# Fitting a helical minibinder to the strands of a DUF4376 protein

The surface in question is a stretch of β-strands, with a helix at one edge, on a bacterial DUF4376 domain-containing protein. It offers two tyrosines to pack against, alongside a mix of acidic and basic side chains. A 93-residue minibinder covers it with its second and third helices. All structures here are computed models, and every binding outcome is a prediction drawn from them rather than a measurement.

Target sequence: MAATWKIVELERNSKAPNKDGVIVAHWRVEDTEVVGTGDSAVTHYGSSYGTCSWTPDSTKEDYVKYADLTEEIVIGWVKASESISADDIEASIAAQIADSKAPKITTGVPWS

Starting binder: GLSEEEQYELNRRRYSEKVERYMRQFRDFRRYVGEDNQFLQNRSQELEQFRRNFYEAKNLEDLDKSYRKFKFAFKDMRERLEDFPGFDYFFGR

Co-folded model of the target and the binder:
Amino acid sequence: MAATWKIVELERNSKAPNKDGVIVAHWRVEDTEVVGTGDSAVTHYGSSYGTCSWTPDSTKEDYVKYADLTEEIVIGWVKASESISADDIEASIAAQIADSKAPKITTGVPWS
Amino acid sequence: GLSEEEQYELNRRRYSEKVERYMRQFRDFRRYVGEDNQFLQNRSQELEQFRRNFYEAKNLEDLDKSYRKFKFAFKDMRERLEDFPGFDYFFGR
């Protein structure tokens, strides 16, 4: 399973024209990887937070009323947005996890 | 009363004071937890981008919008810090 997308918050128009039309979506993408077992297990974490913005137009054929929105629908809008690259965002998260797994400095002593 | 330009300058001054206060609050928290914490470093990079976007706004509409984006980004980050040591001291919970 690739990274998990969530919609953290929506901003919408309070007044006409286009009352309740969504103007901003706040999204978060997360992934984790556990390395090791038992007491030695380490969880590596990658995350990205961002926004997408639109100008709502209730006259469009594909317009979705606010009450009919689901998280899945809005995630679809975010991934289709020209302002972001879902592939690049997920690659960045993978890089965060990889960096976490490969620390530059290791500490300790060879004796108990 | 105020022209759009005057309202822009007033909002920019007021918002920037709040933005910088939030940035200092998070910076102090990061120093307490440890500057080498990767999760906090990544959140700092994200939040810094929202801060830069705010200062790049050139008109009142973009200024207000970018400030709201910064506020929500900070709120989201803060909620993800609740389990860190010292959270209540720095964020008042």

At the start, the binder's helix 2 runs past the target's Tyr45, Tyr49 and Gln96, while helix 3 faces its charged Glu9, Glu11, Arg28 and Glu30. Each mutant is made from the best design so far, and its substitutions carry forward only if it improves on that design.

## 1. R13E/R14E/Q38S/E46Q

The binder's Arg13 and Arg14, in helix 1, make no lasting target contact. In helix 2, Gln38 and Glu46 hydrogen-bond to the target backbone at Gln96 and Tyr49, respectively. Would this mutant lose grip on the target?

Yes, its predicted grip loosens sharply, and the starting design stays. No reliable binding arrangement emerges, perhaps because both backbone bonds are disturbed.

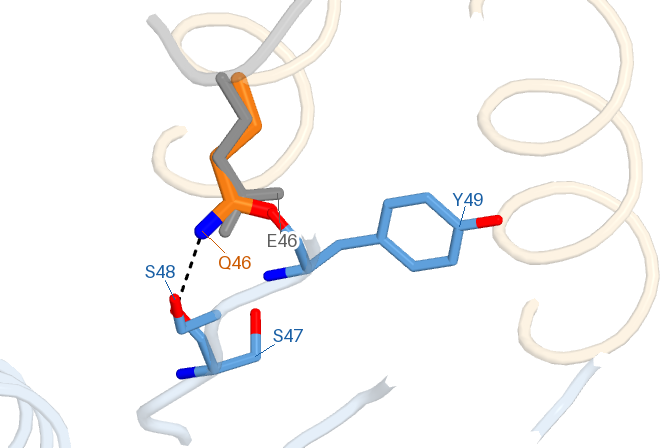
E46Q beside target Ser47, Ser48 and Tyr49, with the old side chain gray, the new one orange and target residues blue. Dashes in these pictures mark polar contacts in a single prediction; some don't hold up in repeat predictions, and the text doesn't count them.

## 2. F72P/R80M

In binder helix 3, Phe72 rests on the target's Glu9, Glu11 and His26, while Arg80 forms a salt bridge with target Glu30 and hydrogen bonds with Tyr45 and Ser47. Does replacing both leave the target more firmly bound?

No, far less firmly in the prediction, which cannot place the binder with confidence. Proline probably distorts the helix, and methionine cannot reproduce arginine's polar contacts.

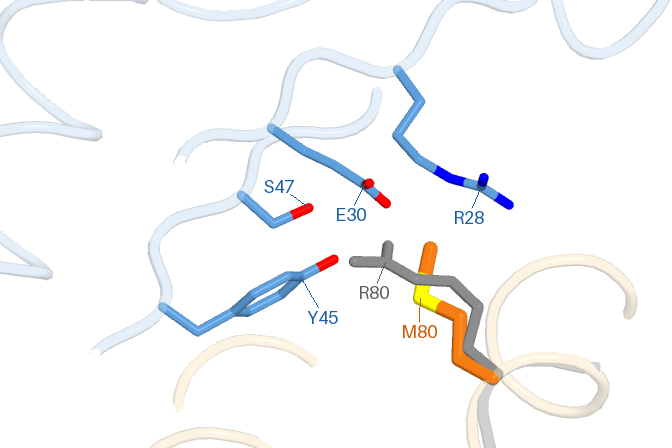
R80M laid onto the earlier pose, near target Arg28, Glu30, Tyr45 and Ser47.

## 3. R27F/Q38E/F39M/K69V

Binder Arg27 has no stable partner on the target, Gln38 bonds to target Gln96, and Phe39 leans on target Tyr45. In helix 3, Lys69 meets the target's Val24, His26, Thr51 and Ser53. Do these substitutions bring about stronger binding?

Yes, much stronger binding is predicted, and all four carry forward. Glu38 hydrogen-bonds to target Ser100, Met39 stays on Tyr45, Val69 only grazes the surface, and Phe27 remains uninvolved. The whole binder shifts, possibly because shortening Lys69 lets it settle differently, though no single substitution can take the credit.

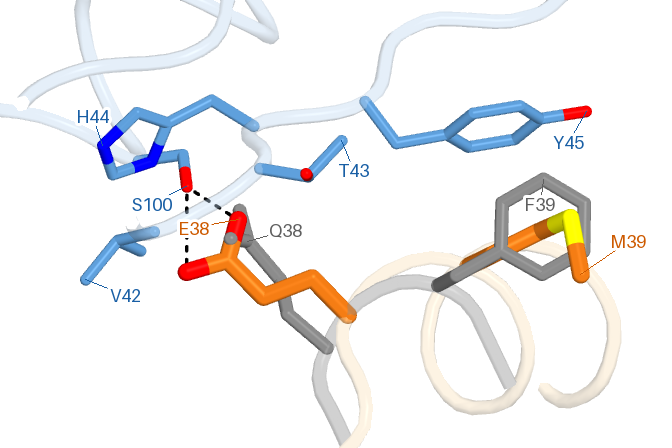
Q38E/F39M near target Tyr45 and Ser100, with the old binder laid onto the new pose.

## 4. M39D/F50D

The binder's Met39 and Phe50 cover the target's Tyr45 and Tyr49, respectively. Is a mutant with aspartate at both positions at least as good as the best design so far?

No, it is predicted to fall far short, with no convincing docked position. A short, charged side chain is costly to shield from water and likely makes a poor partner for either ring.

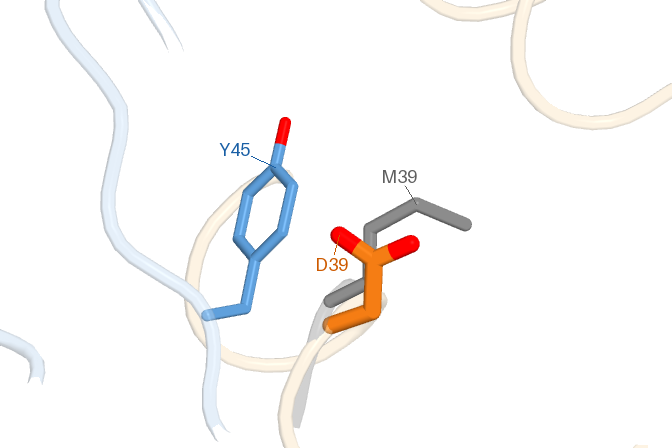
M39D beside target Tyr45, laid onto the earlier pose.

## 5. E38K/E46Q/F50Y/R68L

Binder Glu38 bonds to target Ser100, and Phe50 sits on target Tyr49. Binder Glu46 and Arg68 form salt bridges with the target's Arg28 and Glu11. Might this mutant bind more poorly?

Yes, much poorer binding is expected, and the modelled complex is uncertain. Removing two salt bridges at once is a plausible cause, although the other substitutions may contribute.

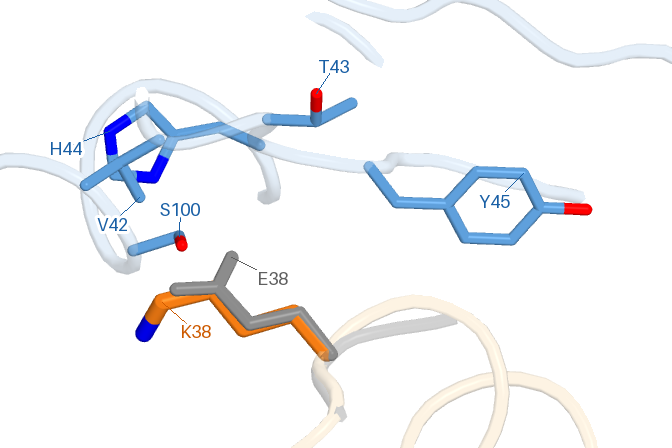
E38K laid onto the earlier pose, near target His44, Tyr45 and Ser100.

## 6. R43Y/E46M

In binder helix 2, Arg43 pairs with target Glu30, bonds to Tyr45 and lies against the like-charged Arg28, which binder Glu46 bridges. Would replacing both with uncharged residues loosen the grip?

Yes, greatly, according to the model. Tyr43 merely brushes target Tyr45, and Met46 settles on target Tyr49. Binder Asp76 also loses a salt bridge to target Lys6, so the new packing seems too little to repay three lost charge pairs.

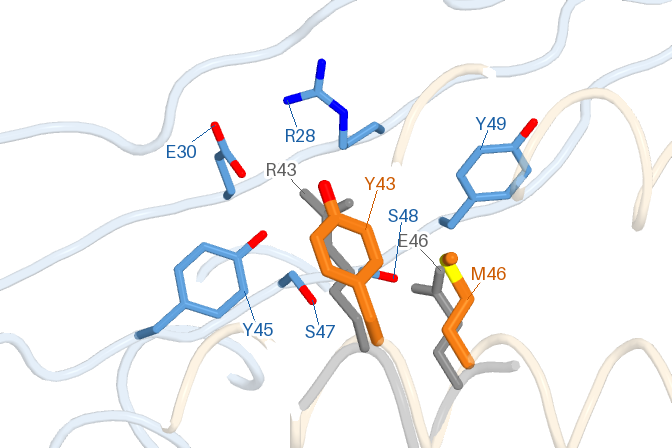
R43Y/E46M with target Arg28, Glu30, Tyr45 and Tyr49.

## 7. E46Q/R80Q

The binder's Glu46 and Arg80 form salt bridges with the target's Arg28 and Glu30, respectively. Do two glutamines hold the target more firmly?

Yes, firmer binding is predicted, and this becomes the best design so far. Gln46 hydrogen-bonds to target Ser47, while Gln80 lies against target Arg28 and bonds to Glu30. A neutral amide may suit this spot because it can engage one charge without repelling its opposite next door, but the two substitutions are not tested apart.

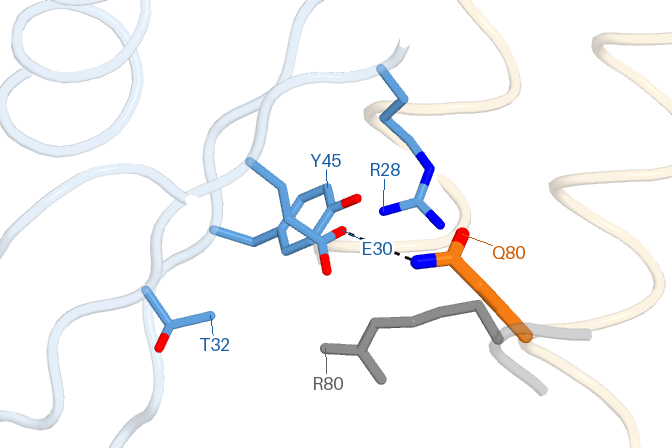
R80Q among target Arg28, Glu30, Thr32 and Tyr45.

## 8. E38Q/M39F/Q46E/A73L

Binder Glu38, Met39 and Gln46 contact target Ser100, Tyr45 and Ser47. Binder Ala73 nestles against target Tyr49 and bonds to it through its own backbone. Does restoring three starting residues and enlarging the alanine strengthen binding?

No, predicted binding is about the same, so nothing is kept. Gln38, Phe39 and Leu73 retain their predecessors' partners, and Glu46 returns to target Arg28. These positions appear to allow some variety.

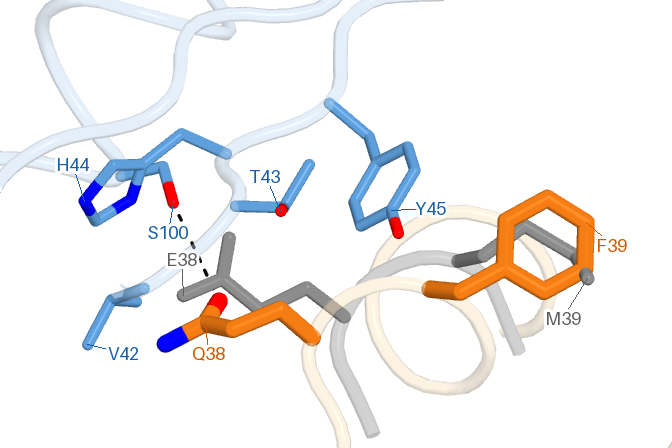
E38Q/M39F beside target Tyr45 and Ser100.

## 9. R13E/E38Y/Q80L/D88R

Binder Arg13 and Asp88, in helices 1 and 4, lack steady target contacts. Glu38 bonds to target Ser100, and Gln80 meets target Arg28 and Glu30. Does this mutant clear the bar set by the best design so far?

Yes, it roughly matches it in the prediction, but a tie is not carried forward. Tyr38 packs against target Val42 and His44, while Leu80 makes only glancing contact. Binder Arg43 regains target Glu30 and Tyr45, which may offset the lost hydrogen bonds.

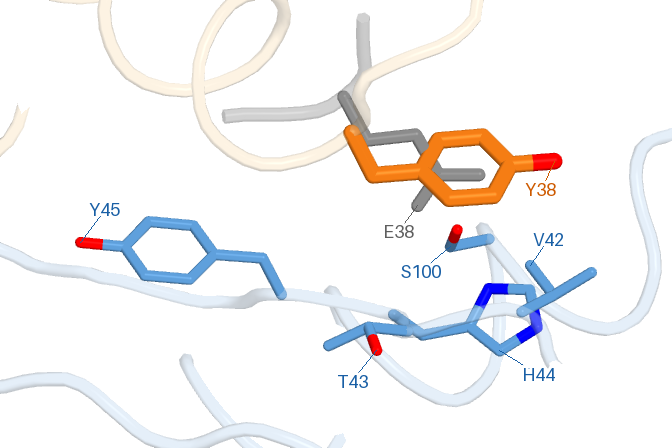
E38Y with target Val42, His44 and Ser100.

## 10. Q46N/Q80R

The binder's Gln46 and Gln80 hydrogen-bond to the target's Ser47 and Glu30. Might shortening one and returning the other to arginine weaken binding?

Yes, far weaker binding is expected. Asn46 bonds to the backbone of target Tyr49, and Arg80 bridges to Glu30 but sits close to the positive target Arg28. Binder Asp76 and Glu79 both lose their salt bridges to target Lys6, which may matter as much as that repulsion.

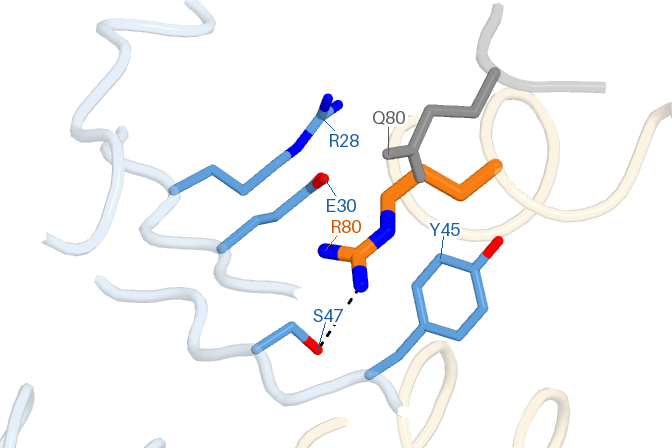
Q80R near target Arg28, Glu30, Tyr45 and Ser47.

## 11. A73G/D76A

In binder helix 3, Ala73 touches target Tyr49, while Asp76 bridges the target's Lys6 and Arg28 and rests on its Val8. Would trimming both side chains cost the binder its grip?

Yes, the computed grip is much looser, with no well-defined complex. Alanine cannot pair with either positive charge, and glycine probably both weakens the helix and removes packing.

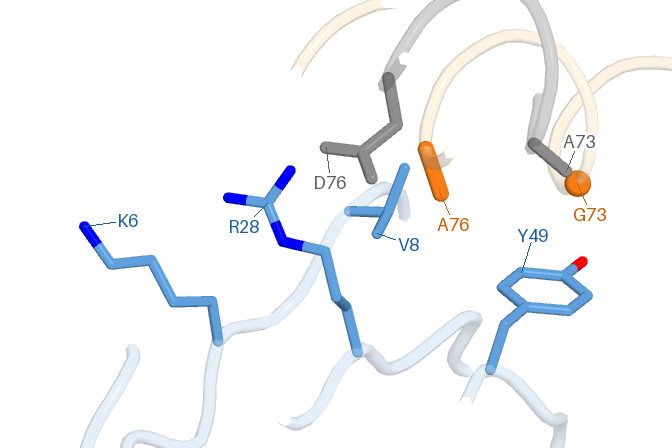
A73G/D76A with target Lys6, Val8, Arg28 and Tyr49.

## 12. E79M/Q80Y

Farther along helix 3, binder Glu79 pairs with target Lys6, and Gln80 engages target Arg28 and Glu30. Do more hydrophobic residues here leave the target more firmly bound?

No, the model has it bound far less firmly. Met79 finds no lasting partner, and Tyr80 lies against Glu30 without the hydrogen bond. Binder Asp76 also lets go of Lys6, again suggesting that this lysine is an important anchor.

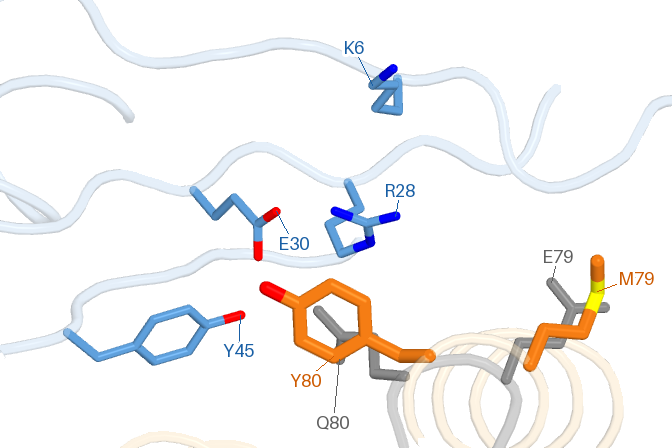
E79M/Q80Y with target Lys6, Arg28, Glu30 and Tyr45.

## 13. R43K/F72Y/K75E/D76Q

Binder Arg43 lies near target Arg28, and Phe72 covers target Glu9 and His26. Binder Lys75 pairs with that same Glu9, and Asp76 with target Lys6 and Arg28. Does this combination produce stronger binding?

No, predicted binding weakens greatly, and the binder's placement becomes unclear. Glu75 would face a like charge and Gln76 cannot form salt bridges, so a poorer charge match is the likely explanation.

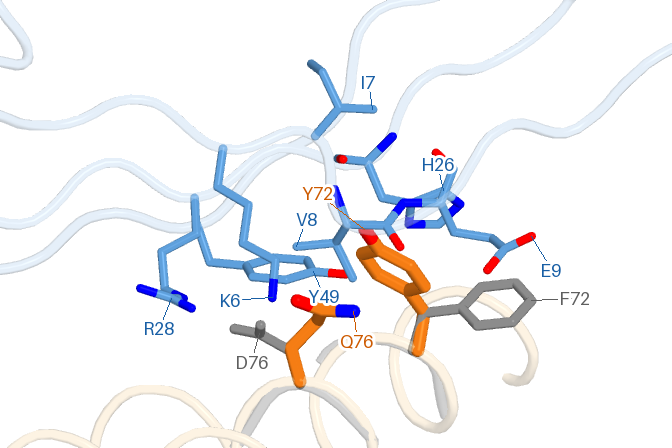
F72Y/D76Q laid onto the earlier pose, near target Lys6, Glu9, His26 and Arg28.

## 14. F50L/R68E

Binder Phe50 packs against target Tyr49, and binder Arg68 pairs with target Glu11. Does this mutant measure up to the best design so far?

No, it falls far below in the prediction and yields no dependable complex. Glu68 probably repels Glu11, and leucine may cover the tyrosine less well than a flat ring does.

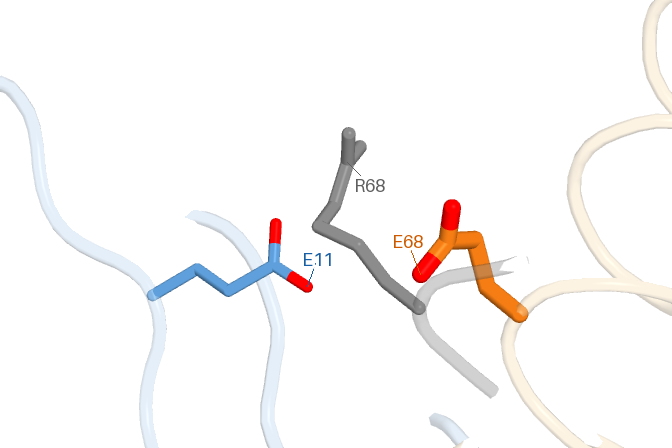
R68E beside target Glu11.

## 15. R43Y/F72E

The binder's Arg43 neighbours target Arg28, while its Phe72 lies across target Glu9 and His26. Should we expect poorer binding from this pair of substitutions?

Yes, far poorer binding is predicted, with no trustworthy contacts to inspect. Glutamate at position 72 removes a broad packing surface and would likely put a negative charge against Glu9, though Tyr43 may share the blame.

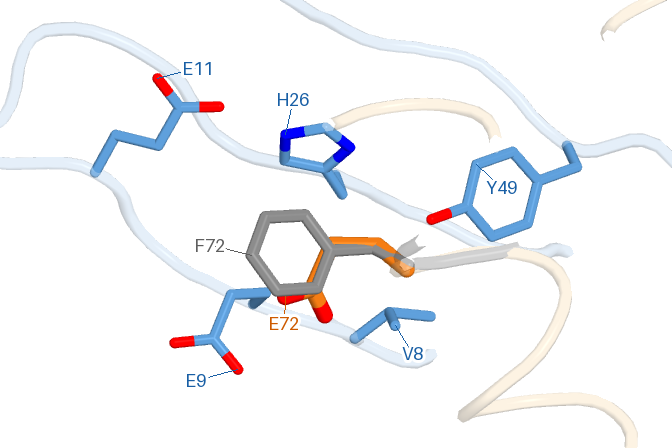
F72E laid onto the earlier pose, near target Glu9, Glu11 and His26.

## 16. E38Y/R43Y/F72Y/D76E

Binder Glu38 and Arg43 sit by target Ser100 and Arg28. Binder Phe72 covers target Glu9 and His26, and Asp76 bridges target Lys6 and Arg28. Would three tyrosines and a longer acid loosen the grip?

Yes, the modelled grip loosens greatly, and no clear binding position remains. Tyr38 is tolerated in mutant 9, which points toward the other three substitutions, but the contacts cannot say which matters.

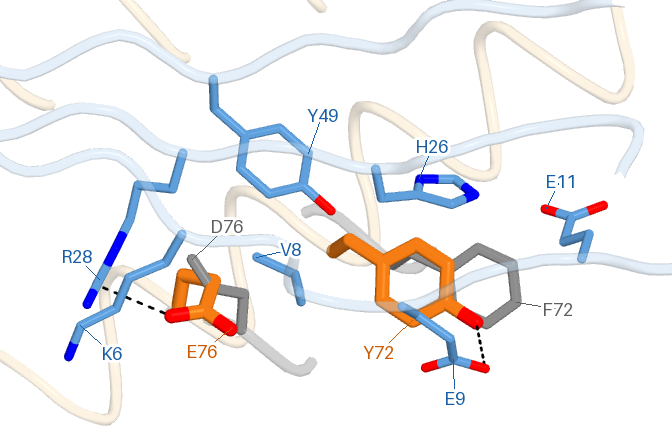
F72Y/D76E with target Lys6, Glu9, His26 and Arg28.

## What this target wants from a binder

The best design overall is mutant 7, which carries R27F/Q38E/F39M/E46Q/K69V/R80Q. It is predicted to bind far better than the start, through a confidently modelled interface.

Final binder: GLSEEEQYELNRRRYSEKVERYMRQFFDFRRYVGEDNEMLQNRSQQLEQFRRNFYEAKNLEDLDKSYRVFKFAFKDMREQLEDFPGFDYFFGR

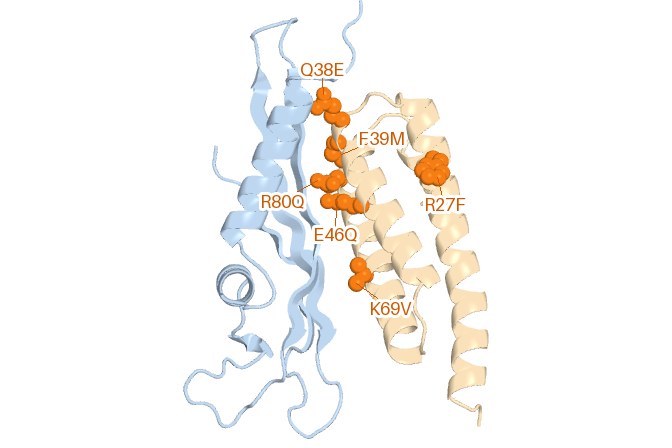
The final complex, with the target pale blue, the binder pale orange and side chains that differ from the start as orange spheres.

The predictions favor a helix 3 whose charges complement the target's: binder Arg68 and Lys75 opposite target Glu11 and Glu9, binder Asp76 between target Lys6 and Arg28, and binder Glu79 also reaching Lys6. Every much weaker mutant that still docks clearly has lost the bridge from Asp76 to Lys6.

They also favor nonpolar side chains against the target's rings: binder Met39 or Phe39 on target Tyr45, binder Phe50 and Ala73 or Leu73 on target Tyr49, and binder Phe72 on target His26. Glutamines at binder positions 46 and 80 do well together near the target's Ser47, Arg28 and Glu30, although Glu46 and Leu80 each appear in a mutant that ties. Binder position 38 seems permissive, accepting glutamate, glutamine or tyrosine.

Because the substitutions come in groups, lessons about single positions remain inferences. With that caution, the predictions argue against acids at binder positions 39, 50 and 72, proline or glycine within helix 3, tyrosine at 43, and removing or reversing the charges at 68, 75, 76 and 79.